# Swapping side chains on a minibinder for a Sphingomonas DUF3077 protein

The target, a DUF3077 domain-containing protein from Sphingomonas: MTNTRDRLSDADQAVTAVANCIASVALGFAEAGQIEAANKMMNLFEQLNNQLLPPGHYRNWLQSAVDAHRIGLKTSGLDDRQS

The starting binder, 94 residues long: MSREEEEEIMERHLARIISRLFSPRKIEKLREVAEEKDEETREILEELADEIEEAREEGRVSRRSLRRMISLIKRFFRRGPPRYRSYFFFLFQL

The site is mostly helical. It includes hydrophobic target residues such as V18, I22, F29, F45 and L48, with the acidic D10 and E31 among its polar groups.

All structures and binding outcomes here are predictions, with no measured affinities behind them. Each round makes its swaps in the reference, the best design so far, and is compared with it. Residues belong to the binder unless marked as the target's.

## Round 1: F89H and Q93L

F89 rests on the target's A68, while Q93 has no steady partner. What do histidine and leucine do here?

Prediction: No real change, so the starting design remains the reference. H89 keeps the same partner and L93 reaches the target's T16 and W61, but added contact brings no net benefit.

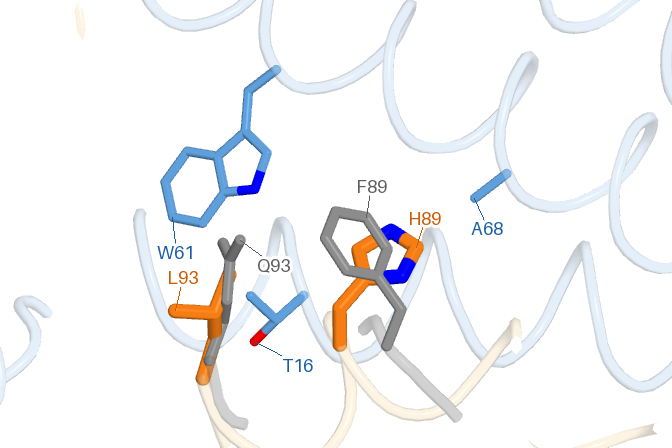
Q93L and F89H near the target's T16, W61 and A68, with old side chains in gray, new ones in orange and target residues in blue. Here and below, any dashes link polar atoms that lie close in one sampled model; the text follows the consensus of the predictions, so the two can differ.

## Round 2: L21F and I73Y

L21 sits among the target's I22, L44, F45 and L48, and I73 lies against its N20 and C21. How do aromatic rings fare in both places?

Prediction: A large predicted loss. F21 picks up the target's M41 but loses its F45 and L48. Y73 hydrogen-bonds to the target's N20 and leaves its C21. One possibility is that a rigid ring fits poorly in the hollow that leucine fills.

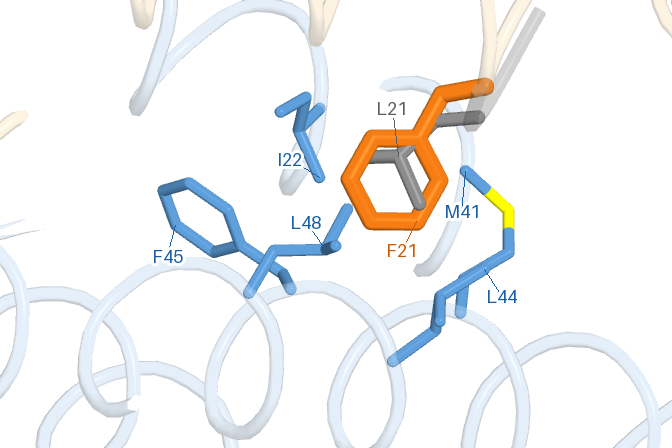
L21F with the target's I22, M41, L44, F45 and L48.

## Round 3: K29E and Q93L

K29, in helix 2, leans on the target's F29 and hydrogen-bonds to its Q34. Q93 is still unpartnered. What follows from a charge reversal plus leucine?

Prediction: The variant comes out ahead and becomes the reference, carrying both swaps forward. E29 keeps the ring contact without the hydrogen bond, and L93 only grazes the target's W61. These contacts do not explain the gain.

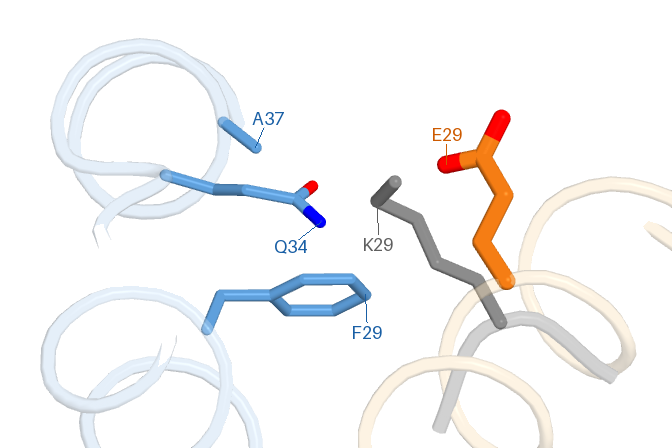
K29E beside the target's F29, Q34 and A37.

## Round 4: E7F and L66I

E7, in helix 1, just brushes the target's R7, and L66, in helix 4, touches its A14. How does the model take phenylalanine and isoleucine?

Prediction: This design is more likely to bind, by the model, and both swaps enter the reference. F7 lies against the target's D10, and I66 keeps the alanine contact. Neighbouring E6 gains the target's A11 and a hydrogen bond to its Y58. The start of helix 1 may sit more snugly, though neither swap is tested alone.

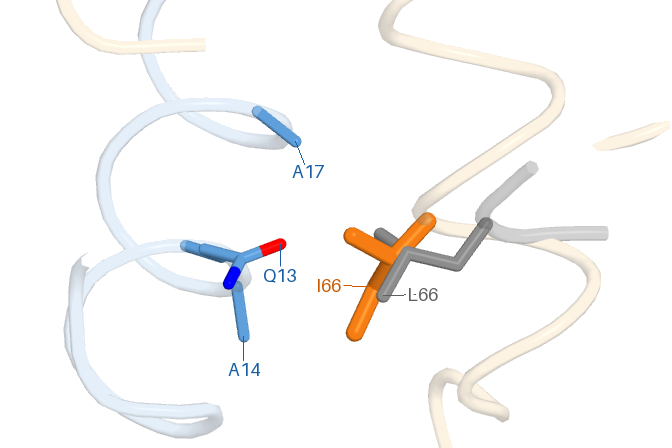
L66I next to the target's Q13, A14 and A17.

## Round 5: I17T, E29Y, R83L and Y87D

I17 touches the target's F45 and L48, and E29 its F29. In helix 5, R83 hydrogen-bonds to the backbone of the target's S76, while Y87 covers its L27, H69, G72 and L73. Where do these four swaps leave the design?

Prediction: About level, and the reference stays. The pose shifts. T17 keeps both partners and Y29 adds the target's Q34, while L83 and D87 make little or no contact. The old contacts at 83 and 87 may be dispensable, or their loss may be offset elsewhere.

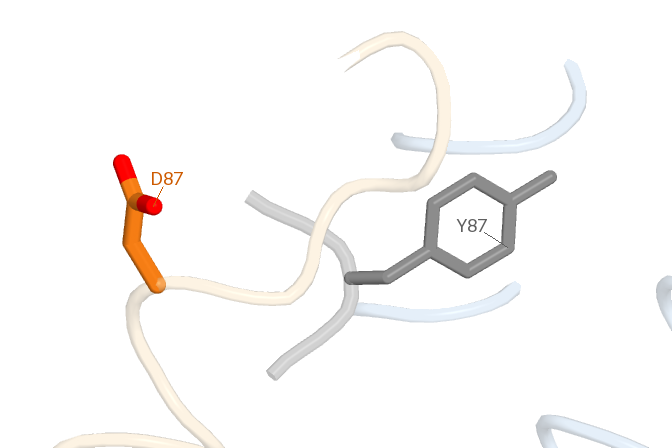
Y87D with the old binder laid onto the new pose, and no target residue near enough to draw.

## Round 6: I17H and F89H

I17 lies on the target's F45 and L48. In this reference, F89 touches the target's W61, S64 and A65, with a backbone hydrogen bond to its N20. What happens with two histidines?

Prediction: The pair falls behind. H17 adds the target's L52 and a hydrogen bond to its N49, while H89 loses steady contact. Since F89H was tolerated in round 1, the bulky polar ring at 17 is the likelier cause.

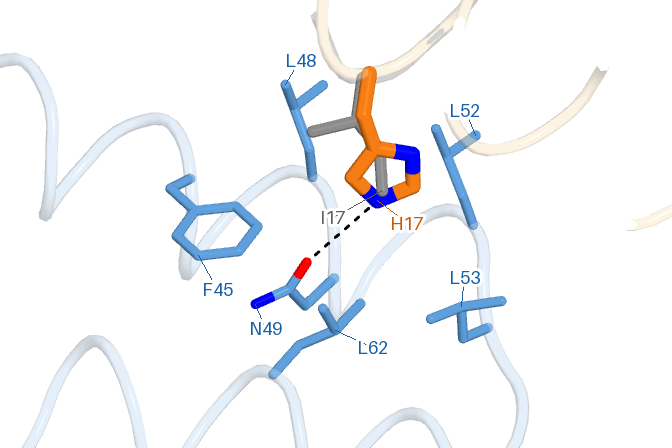
I17H among the target's F45, L48, N49, L52, L53 and L62.

## Round 7: F7W and Y84M

F7 touches the target's D10. Y84 lies across the target's L27, E31 and S76, hydrogen-bonding to that glutamate. How do tryptophan and methionine compare?

Prediction: A predicted loss. W7 spreads onto the target's A11 and A14, but M84 retains only its L27. Methionine has no hydroxyl to offer the glutamate, a plausible cost, although the tryptophan could contribute too.

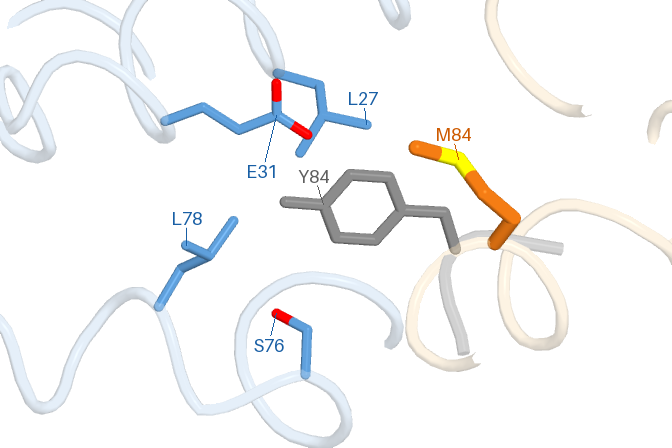
Y84M with the target's L27, E31, S76 and L78.

## Round 8: R20N and I73Y

R20 rests on the target's L48, and I73 on its A17, N20 and C21. What do asparagine and tyrosine bring?

Prediction: Essentially a tie, leaving the reference in place. Both keep their partners, and Y73 adds a hydrogen bond to the target's N20. That tyrosine is tolerated here points toward L21F as the trouble in round 2.

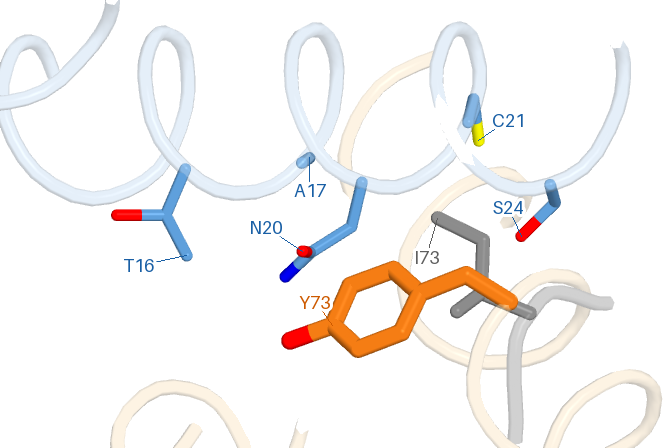
I73Y facing the target's T16, A17, N20, C21 and S24.

## Round 9: M10D and I52V

M10 nestles among the target's A11, V15, L53 and Y58. I52, in helix 3, meets the target's C21. What is the effect of shortening both, one to an acid?

Prediction: Binding becomes less likely, by the model. D10 on the binder has no steady partner, and V52 hardly reaches the cysteine. I9 takes over some of methionine's contacts, while E6 loses its own. A carboxylate probably suits this greasy patch poorly.

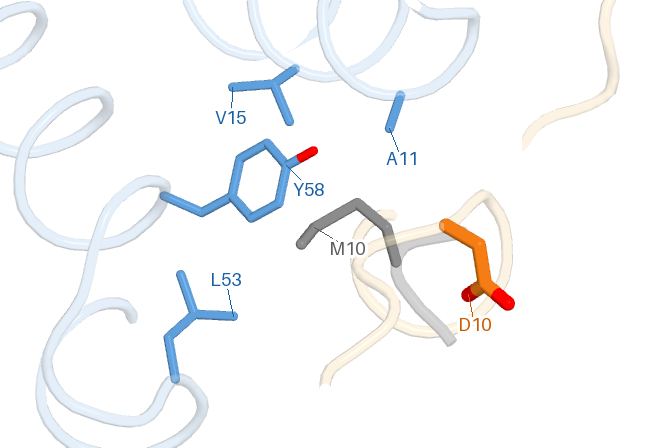
M10D with the target's A11, V15, L53 and Y58.

## Round 10: I18P, L21Y, K37F and F89Y

I18 touches the target's V18, L21 fills its hydrophobic hollow, and K37 forms a salt bridge with the target's E31. F89 lies by the target's W61. What comes of a proline and three rings?

Prediction: The variant finishes far behind, and the model cannot place it reliably, so there are no new contacts to read. Proline may disrupt helix 1, and position 21 again carries a ring, but the causes cannot be separated.

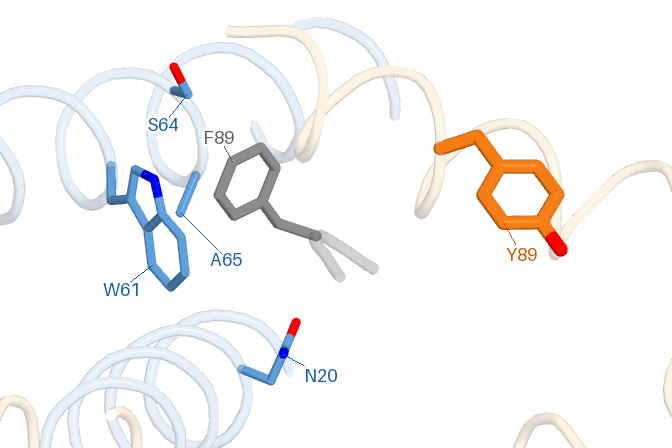
F89Y near the target's N20, W61, S64 and A65, with the variant laid onto the earlier design's pose.

## Round 11: E6K, I52T, R63L and R83H

E6 hydrogen-bonds to the target's Y58, I52 touches its C21, R63 pairs with its D10, and R83 bonds to its S76 backbone. How does this set fare?

Prediction: A steep predicted loss. K6 loses steady contact and T52 only skims the cysteine. L63 and H83 stay beside their partners without the salt bridge or hydrogen bond. Since R83 was replaced without net cost in round 5, the other three swaps are stronger suspects.

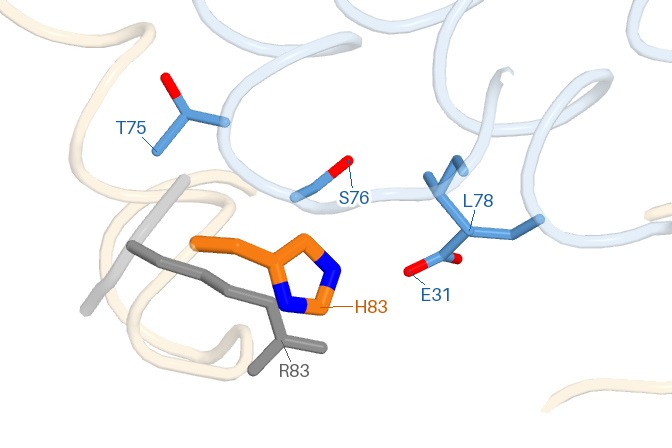
R83H near the target's E31, T75, S76 and L78.

## Round 12: F88L and F89I

F88 lightly brushes the target's N20 and S24, while F89 contacts its N20, W61, S64 and A65. What if both rings become aliphatic?

Prediction: The outlook hardly moves, and the reference stands. L88 settles on the target's N20, and I89 has no lasting contact. The ring at 89 seems to contribute less than its contacts suggest.

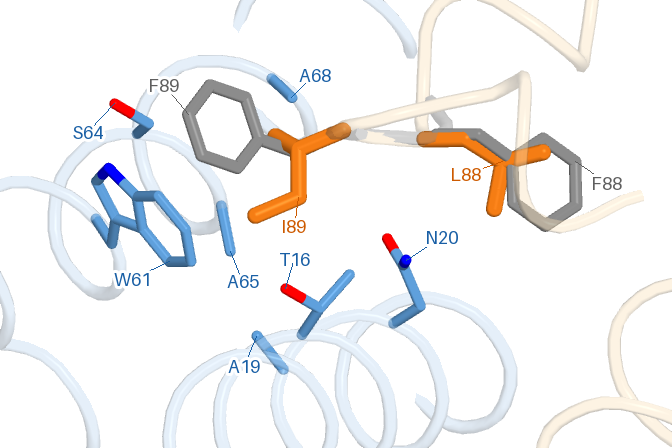
F88L and F89I with the target's T16, A19, N20, W61, S64, A65 and A68.

## Round 13: L21E, M69Q, F90Y and L93A

L21 occupies the hollow by the target's F45. M69 touches the target's C21, F90 its W61, and L93 its L8. What happens when all four become less hydrophobic?

Prediction: The design is much less likely to bind, by the model. E21 keeps the target's L44 and hydrogen-bonds to its F45 backbone, but loses its I22 and L48. Q69 and A93 make only glancing contact, and Y90 moves to the target's A68. Placing a charge in the hollow is probably costly, though the other swaps may share the blame.

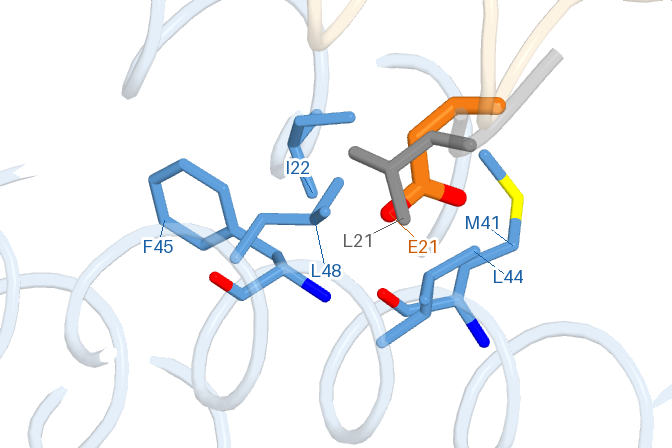
L21E among the target's I22, M41, L44, F45 and L48.

## Round 14: I17F and F77S

I17 meets the target's F45 and L48, while F77 has no steady partner. How does adding one ring and removing another play out?

Prediction: It comes out behind. F17 extends to the target's N49, L52, L53 and L62, S77 stays unpartnered, and F89 loses several contacts. As with histidine, a ring at 17 touches more without a better result. It may crowd the interface, or F77 may support the binder's own fold.

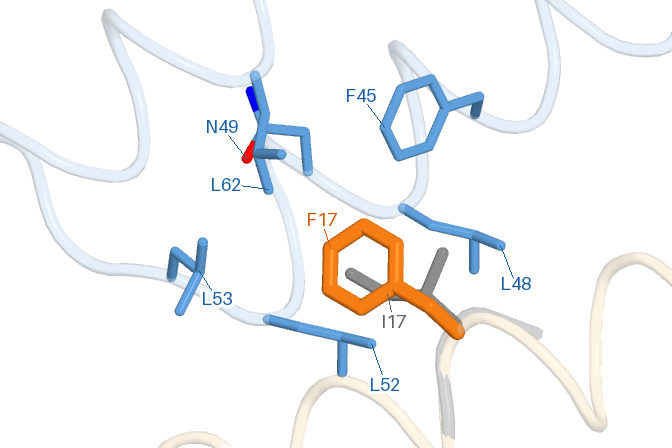
I17F with the target's F45, L48, N49, L52, L53 and L62.

## Round 15: K26N and F88L

K26, in helix 2, lies against the target's F29, and F88 grazes its N20 and S24. What do two smaller side chains do?

Prediction: A predicted loss. N26 scarcely reaches the target's F29, L30 loses that ring too, and L88 makes no steady contact. With F88L tolerated in round 12, the likelier cost is removing lysine's long carbon chain from the ring.

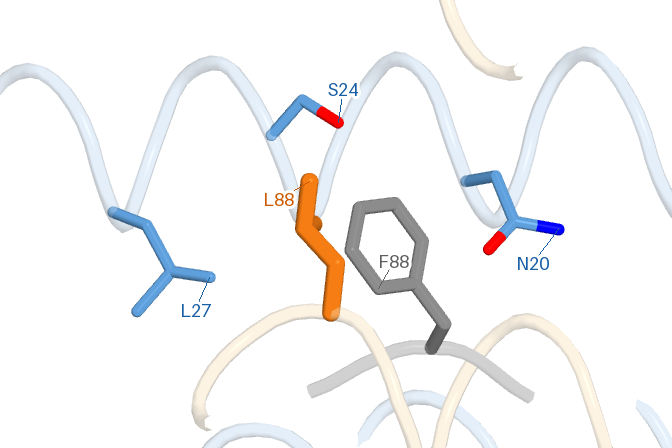
F88L near the target's N20, S24 and L27.

## Round 16: E6W, V33Q, I66F and M69W

E6 contacts the target's A11 and Y58, and V33 its F29 and A32. In helix 4, I66 and M69 meet the target's A14 and C21 respectively. How do four larger residues fare?

Prediction: Far behind the reference, with no trustworthy binding arrangement. Helix 4 faces small target side chains at close range, so large rings might hold the helices apart, but that remains a guess.

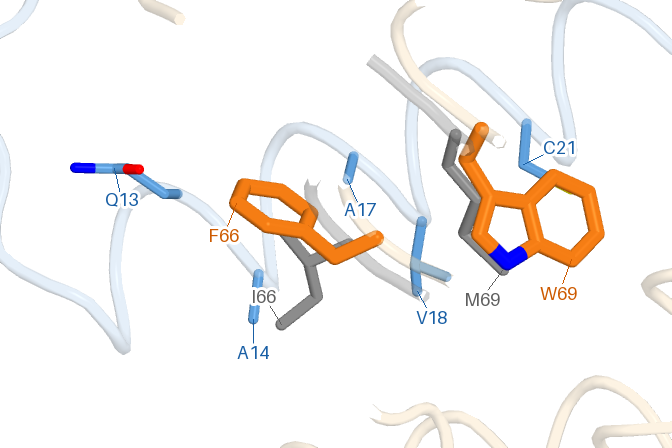
I66F and M69W with the target's Q13, A14, A17, V18 and C21.

## Round 17: R16Q and F89L

R16 leans on the target's L52, and F89 sits by its W61, S64 and A65. What changes with glutamine and leucine?

Prediction: Very little, and neither swap is kept. Q16 makes only faint contact and L89 has none that lasts, suggesting that neither original side chain is essential.

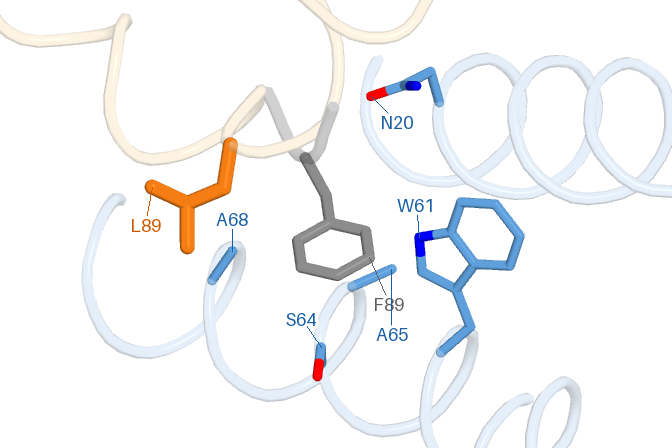
F89L near the target's N20, W61, S64, A65 and A68.

## Round 18: H13L, R83S, Y87A and F89H

H13 touches the target's L53. In helix 5, R83 bonds to the target's S76 backbone, Y87 covers its L27, H69, G72 and L73, and F89 lies by its W61. What does the model make of this combination?

Prediction: A predicted gain, and all four swaps join the reference. L13 contacts the target's L52 and L53, a natural hydrophobic match. S83, A87 and H89 make little or no contact, while F88 gains the target's G72. Better packing at 13 or a resettled helix 5 could be responsible, and no variant separates them.

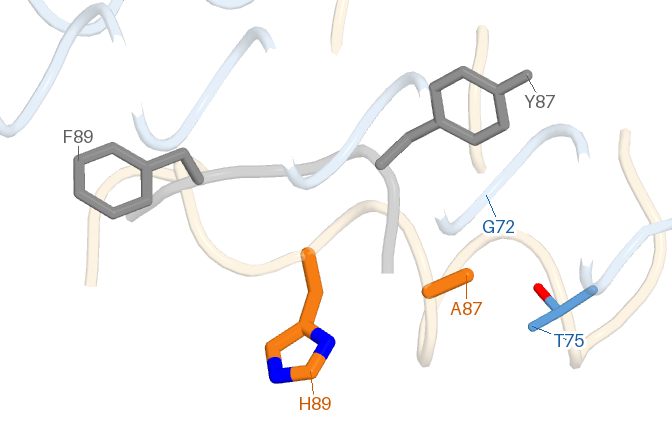
Y87A and F89H near the target's G72 and T75, with the old binder laid onto the new pose.

## The resulting design

The best design overall comes from round 18: MSREEEFEIMERLLARIISRLFSPRKIEELREVAEEKDEETREILEELADEIEEAREEGRVSRRSIRRMISLIKRFFRRGPPSYRSAFHFLFLL

It carries E7F, H13L, K29E, L66I, R83S, Y87A, F89H and Q93L. By the model it is far more likely to bind than the starting design, and its interface is predicted with confidence.

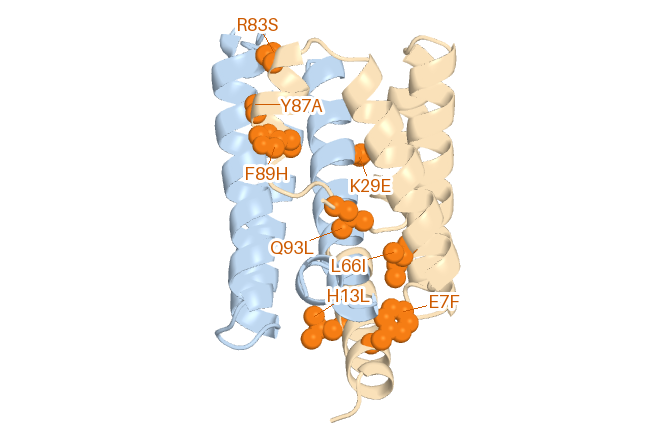
The final complex, with the target in pale blue, the binder in pale orange and side chains that differ from the start as orange spheres.

## What this target wants from a binder

The predictions favor a hydrophobic face on helix 1: M10 by the target's A11 and Y58, L13 on its L52 and L53, a compact residue such as I17 on its F45, and L21 among its I22, L44, F45 and L48. Helix 2 covers the target's F29, where the long chain of K26 appears useful. I52, I66 and M69 supply aliphatic packing along the target's A14, A17 and C21.

The favored design also keeps R63 paired with the target's D10, and R79 and Y84 with its E31. Positions 83, 87 and 89 tolerate giving up their contacts, and 73 accepts isoleucine or tyrosine.

The predictions argue against rings at 17 or 21, acids at 10 or 21, proline in helix 1, bulky aromatics at 66 and 69, and small replacements at 26 or 52. Each was tested alongside other swaps, so these cautions are inferences. Extra contact alone is a poor guide, and matching each patch's shape and chemistry appears to matter more.